Design review of a minibinder against a HEPN domain protein

Target, the SAV-6107-like HEPN domain-containing protein from Nocardioidaceae (possibly one domain of it): MDPTREIVALTAALRALEAAIAPPRPGSSLGNWRWSVRQRLGGVREAVVNGAPAGSSDTPSAHTALRERGALLTRASDLADGVLDRADIEDVRTDLRRLMADASRYVRLLQDVAAESRAATAAG

Starting design, an 84-residue minibinder: MSELEKALKAAKNGDRKSHDRFFEKLNDAFDQAESSEEKREAKRAFRAMFRTAKTNPALRPMLDFMVKVNPKAAKLYKKLKKAE

Modelled complex:
Amino acid sequence: MDPTREIVALTAALRALEAAIAPPRPGSSLGNWRWSVRQRLGGVREAVVNGAPAGSSDTPSAHTALRERGALLTRASDLADGVLDRADIEDVRTDLRRLMADASRYVRLLQDVAAESRAATAAG
Amino acid sequence: MSELEKALKAAKNGDRKSHDRFFEKLNDAFDQAESSEEKREAKRAFRAMFRTAKTNPALRPMLDFMVKVNPKAAKLYKKLKKAE
Repeated sequence: MDPTREIVALTAALRALEAAIAPPRPGSSLGNWRWSVRQRLGGVREAVVNGAPAGSSDTPSAHTALRERGALLTRASDLADGVLDRADIEDVRTDLRRLMADASRYVRLLQDVAAESRAATAAG
Repeated sequence: MSELEKALKAAKNGDRKSHDRFFEKLNDAFDQAESSEEKREAKRAFRAMFRTAKTNPALRPMLDFMVKVNPKAAKLYKKLKKAE
């Protein structure tokens, strides 16, 4: 199974989220910032959910990717609530940057899964 | 038709940019309205969103989110729920 579609969709979603977490403009409503960030975080979750679970492959990269996928989905859900509820938006932005770093690592794991799949097909 | 009503009409078609635009305009309208006319326009647009969200599920998350982040929207929402 080739995760190329997930890699493209997740990379695009991460770029959109990165743009959205920029500090709220002066005079702009915090509620508008929270809405925008929540929508883009939802896009990241969607890209991961719509991707095929890597666990259908029996390689070290696939096993690691499956664990990381679950952790990402859990943390994205928790942060989506925090984007609405937490008063300290700098703390939320810090946690969102950490999530994005972890999601970028997950993209690299998906690239490894794809490479291992191509190597296995060529060998077989 | 007010700018808010035009923005709601665009958001009913469901694209993400039109949802963001409507949310921003309505949320700002509640916070920034000074004249009686501006306040009536914000309330009218919110009531229209409330009614539309009953049959358009794409608008429901926006309604729920605005109620949580804007106290004036929350107050009107409570009145509309009681009137049902």

The site centred on a helical stretch of the target comprising G31, N32, R34, W35, S36, R38, Q39 and R40, together with S29 in a loop and L84 in another helical segment. In the starting design, binder helix 2 presented D20, F23, E24, N27 and D28 to this surface, and helix 4 presented M62, F65, K68 and V69. All structures were computed, and the effect of each swap was inferred from a prediction of the interface rather than measured.

Mutant 1. The swap was K to R at position 68, in binder helix 4, where the lysine rested against target L84. It was predicted to be neutral, and the starting design remained the running best. The arginine kept the L84 contact and added a salt bridge to target D85. Such ion pairs compete with water, which may explain why this one brought no clear gain.

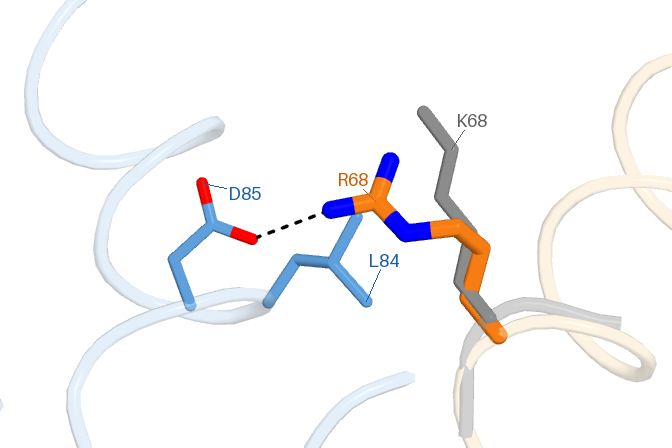
K to R at binder position 68, with the old side chain in gray, the new one in orange, and target L84 and D85 in blue. In every panel, a dashed line is a polar contact in that particular model; the description keeps to bonds found in a majority of the models.

Mutant 2. N to L at position 27 replaced a helix 2 amide that hydrogen-bonded to target S29 and N32. The mutant was predicted to bind far more weakly and was dropped. It could not be placed reliably on the target. Leucine is close to asparagine in size, but its side chain cannot form hydrogen bonds, so the loss of those bonds was the likely cause.

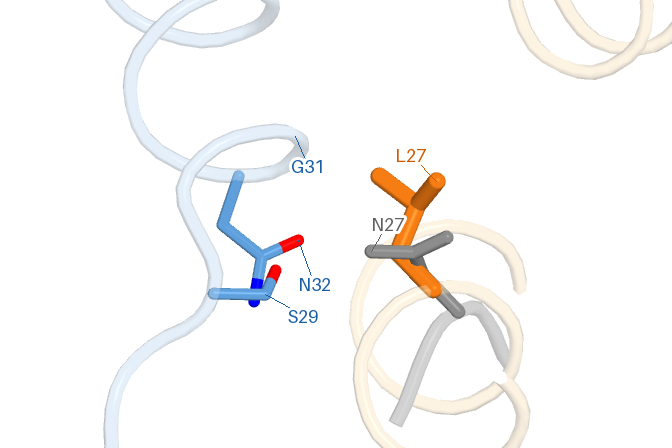
N to L at binder position 27, beside target S29, G31 and N32.

Mutant 3. D to V at position 20 changed the helix 2 aspartate that hydrogen-bonded to target W35 and formed a salt bridge with target R40. This was predicted to be strongly deleterious and was not kept. No dependable binding geometry emerged, probably because valine can neither accept a hydrogen bond from the tryptophan ring nor pair with the arginine's charge.

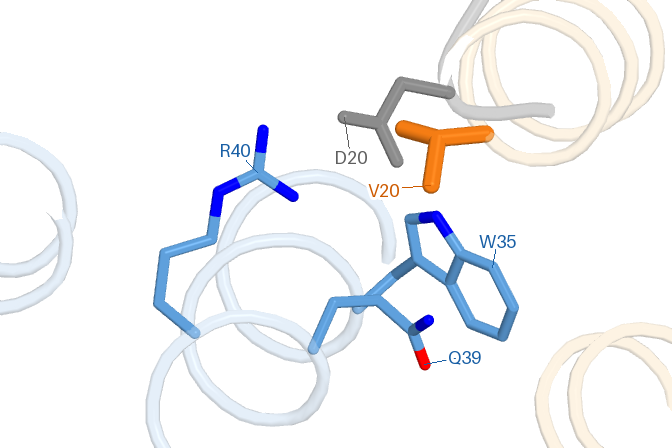
D to V at binder position 20, laid onto the earlier design's pose, with target W35, Q39 and R40.

Mutant 4. Two swaps came together, D to Y at position 31 and V to F at position 69. Binder D31, in helix 2, only grazed target S29, while V69, in helix 4, lay against target G31. The pair was expected to hurt badly, and neither was retained. The modelled complex became uncertain. A phenylalanine may be too bulky for the close approach that a glycine allows, but the tyrosine could equally have been responsible.

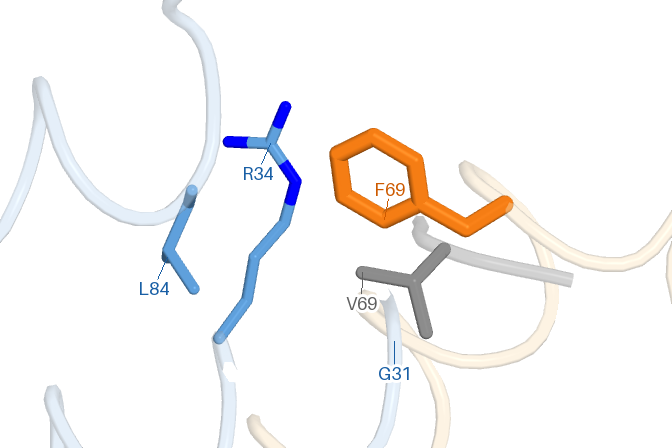
V to F at binder position 69, near target G31, R34 and L84.

Mutant 5. F to V at position 23 exchanged a helix 2 ring that lay against target W35. Weaker binding was predicted, so the phenylalanine stayed. The binder's placement was now in doubt. Valine is hydrophobic too, but was presumably too short to cover the tryptophan.

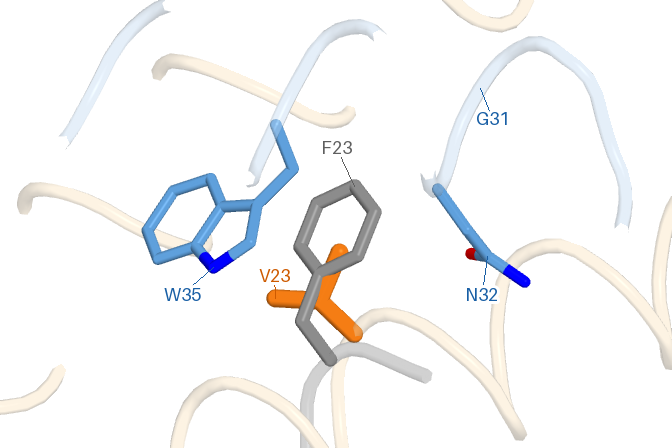
F to V at binder position 23, with target G31, N32 and W35.

Mutant 6. D to A at position 20 was combined with E to H at position 24, both in helix 2. The aspartate had bonded to target W35 and R40, and the glutamate had leaned on target N32. The combination was predicted to be highly deleterious and was set aside. It gave no trustworthy complex. Losing the aspartate may have been enough, as in mutant 3, and the histidine's own effect could not be separated.

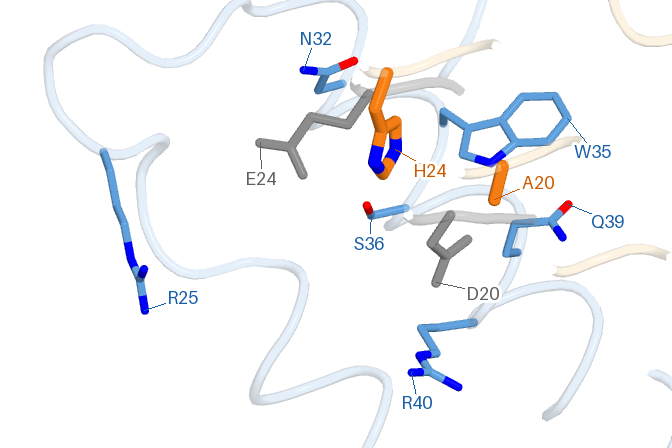
D to A at binder position 20 and E to H at position 24, with target residues including N32, W35 and R40.

Mutant 7. R to Q at position 16 altered a helix 2 arginine that only brushed target Q39, R40 and E46. The mutant was predicted to bind far more tightly and became the running best. The glutamine settled against target Q39 and hydrogen-bonded to it. The gain plausibly came from this pairing of amides, perhaps aided by removing a positive charge near target R40.

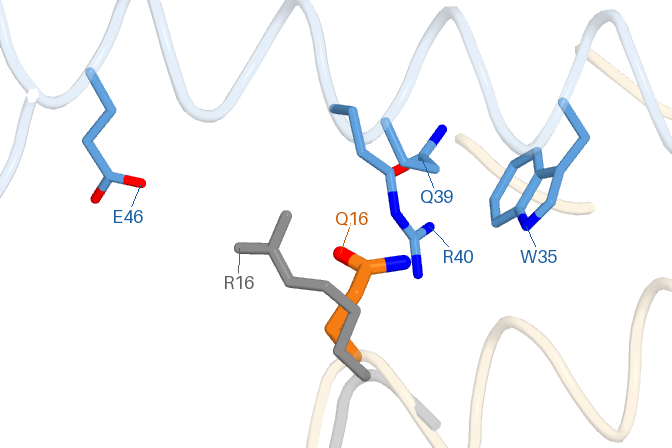
R to Q at binder position 16, among target W35, Q39, R40 and E46.

Mutant 8. F to Y at position 65 added a hydroxyl to the helix 4 ring seated among target R34, W35, R38 and L84. The swap was expected to hurt severely and was discarded. The prediction no longer settled on a reliable arrangement. The niche may lack either room or a hydrogen-bonding partner for the hydroxyl.

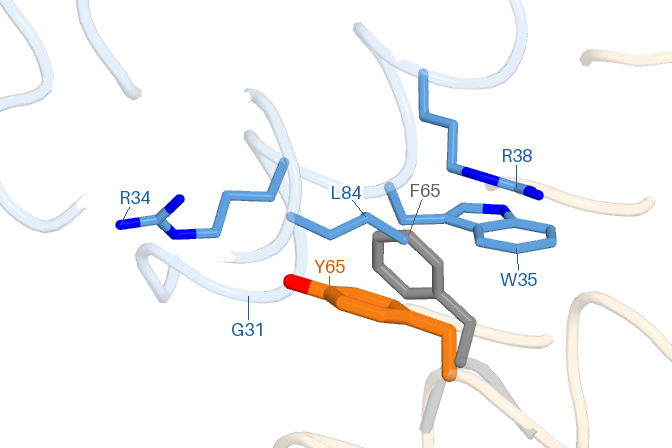
F to Y at binder position 65, with target R34, W35, R38 and L84.

Mutant 9. Q to E at position 16 came with K to R at position 68. The glutamine had bonded to target Q39, and the lysine had touched target L84. Together the swaps were predicted to be deleterious, leaving the running best unchanged. Binder E16 formed a salt bridge with target R40 but lost the Q39 bond, while R68 kept L84 and again paired with target D85. Since the arginine had been neutral in mutant 1, the glutamate was the likelier cause.

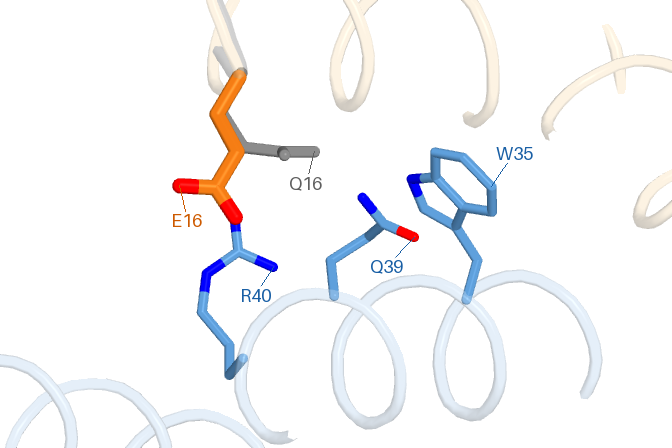
Q to E at binder position 16, near target W35, Q39 and R40.

Mutant 10. D to Q at position 28 replaced a helix 2 aspartate that hydrogen-bonded to target N32. This mutant was predicted to bind more weakly and went no further. The glutamine made only glancing contact with N32, suggesting that the shorter, charged side chain was better placed to accept the bond.

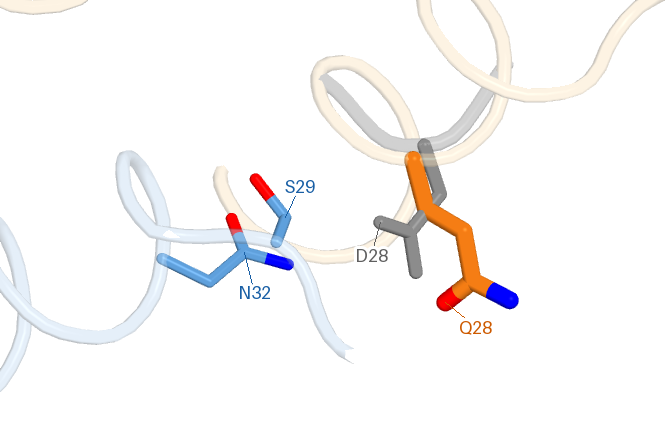
D to Q at binder position 28, beside target S29 and N32.

Mutant 11. F to N at position 23 put a small amide in place of the ring that contacted target W35. Much weaker binding was predicted, and the swap was rejected. The binder had no well-defined position on the target. Read with mutant 5, this suggested that W35 needs a large nonpolar neighbour, and asparagine is neither large nor nonpolar.

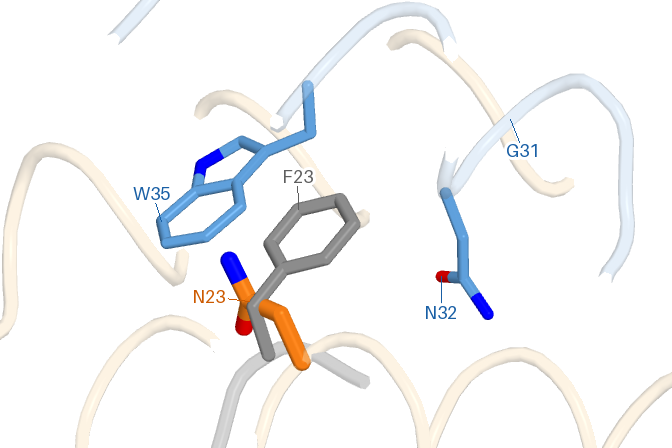
F to N at binder position 23, with target G31, N32 and W35.

Mutant 12. Q to E at position 16 was made alone, changing the partner of target Q39. It was predicted to be strongly deleterious, so glutamine stayed. The glutamate lay against target R40 and formed a salt bridge with it, which apparently could not replace the Q39 bond. Unlike glutamine, a charged glutamate side chain cannot donate a hydrogen bond. The milder loss in mutant 9 hinted that binder R68 had offered some compensation there.

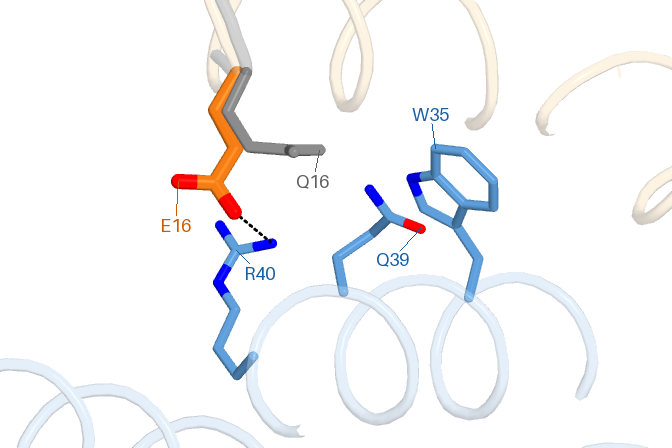
Q to E at binder position 16, with target W35, Q39 and R40.

Mutant 13. Q to S at position 16 was paired with E to T at position 24, changing residues that touched target Q39 and N32, respectively. The pair was expected to hurt greatly and was not carried forward. The threonine still met N32, but the serine made no lasting contact with the target. Serine was probably too short to reach Q39, although a cost from threonine, a poor helix former, could not be excluded.

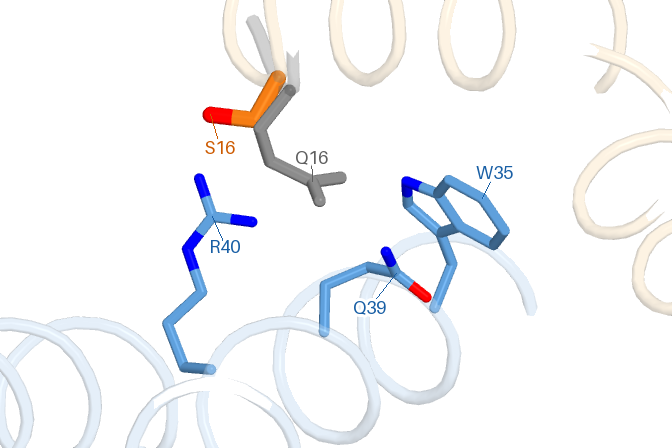
Q to S at binder position 16, near target W35, Q39 and R40.

Mutant 14. D to T at position 20 offered a hydroxyl in place of the carboxylate that engaged target W35 and R40. The mutant was predicted to bind far more weakly, and the running best stood. Its docking was uncertain, as with valine and alanine here. Polarity alone seemed insufficient, pointing to a need for the aspartate's charge and shape.

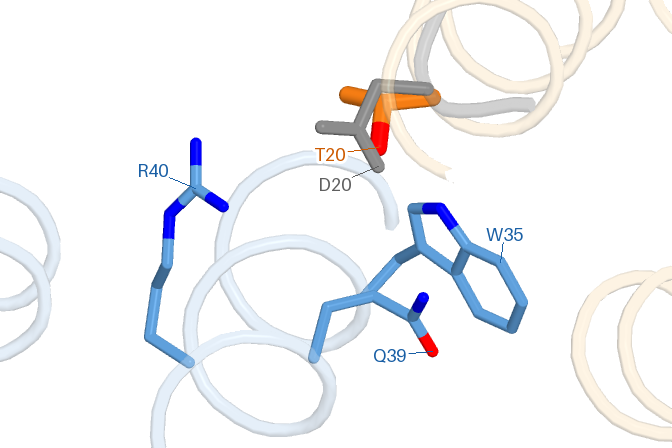
D to T at binder position 20, with target W35, Q39 and R40.

Mutant 15. E to F at position 24 came with D to I at position 64. The glutamate had rested on target N32, whereas the aspartate, in helix 4, had no consistent target contact. The pair was predicted to be beneficial, and both swaps entered the running best. Binder F24 lay against target N32 and W35, while I64 still had no steady partner. Added cover for W35 or the removal of acidic side chains might explain the gain, but neither swap was tested alone.

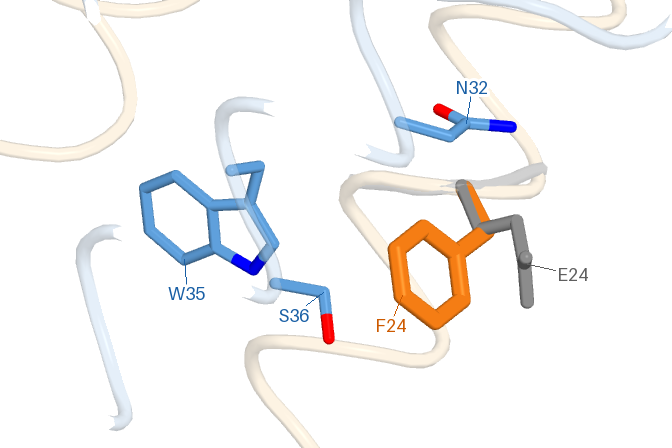
E to F at binder position 24, beside target N32, W35 and S36.

Mutant 16. P to D at position 61 changed a helix 4 proline that made no persistent contact with the target. The swap was expected to help, and this mutant became the running best. The aspartate formed a salt bridge with target R38, whose side chain also bordered binder F65. That charge pairing was the likely benefit, though removing a proline may also have affected the helix.

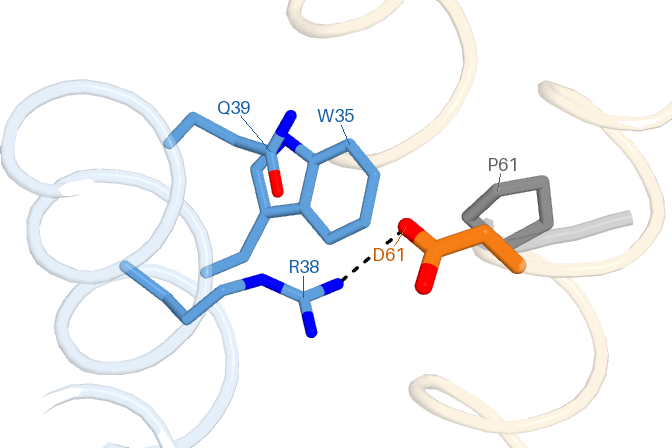
P to D at binder position 61, near target W35, R38 and Q39.

Mutant 17. F to R at position 24 replaced a ring that by then touched target N32, W35 and S36. Predicted binding was about the same, and phenylalanine was retained. The arginine contacted only N32, so the contacts did not explain the tie. This cast doubt on aromatic packing as the source of the gain in mutant 15.

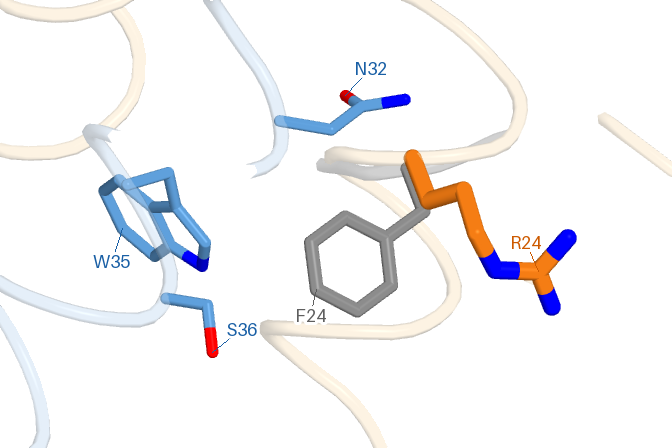
F to R at binder position 24, with target N32, W35 and S36.

The best design overall was mutant 16, which carried R to Q at position 16, E to F at position 24, P to D at position 61 and D to I at position 64. It was predicted to bind far more tightly than the starting design, and its interface was modelled with confidence.

Final design: MSELEKALKAAKNGDQKSHDRFFFKLNDAFDQAESSEEKREAKRAFRAMFRTAKTNPALRDMLIFMVKVNPKAAKLYKKLKKAE

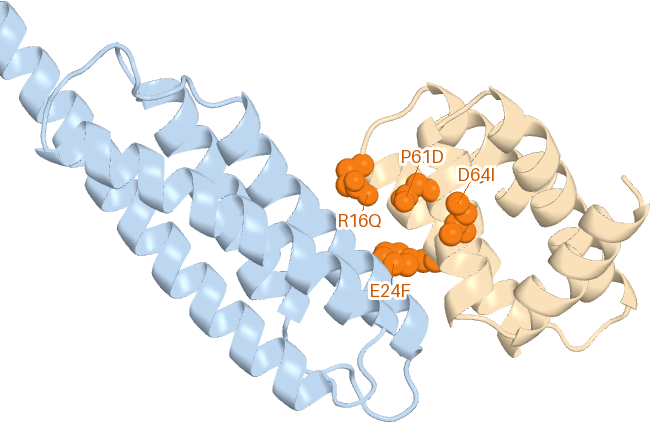
The whole final complex, with the target in pale blue, the binder in pale orange and the side chains that differ from the start as orange spheres.

Against this target, the predictions favored a binder that surrounds target W35 with nonpolar side chains and matches the nearby polar residues closely. Binder F23, M62 and F65 supplied that cover. Smaller residues at position 23 and a ring hydroxyl at position 65 were disfavored, while M62 was never varied. The favored polar residues were glutamine at binder position 16 for target Q39, aspartate at 20 for W35 and R40, asparagine at 27 for S29 and N32, aspartate at 28 for N32, and aspartate at 61 for R38.

The predictions left some freedom at binder position 24, where phenylalanine and arginine were comparable, and at 68, where lysine and arginine were. The separate value of I64 remained unknown, and aromatic residues at 31 and 69 were disfavored when introduced together. Every mutant that gave up one of the interface hydrogen bonds was predicted to bind more weakly, even when a new salt bridge formed in its place.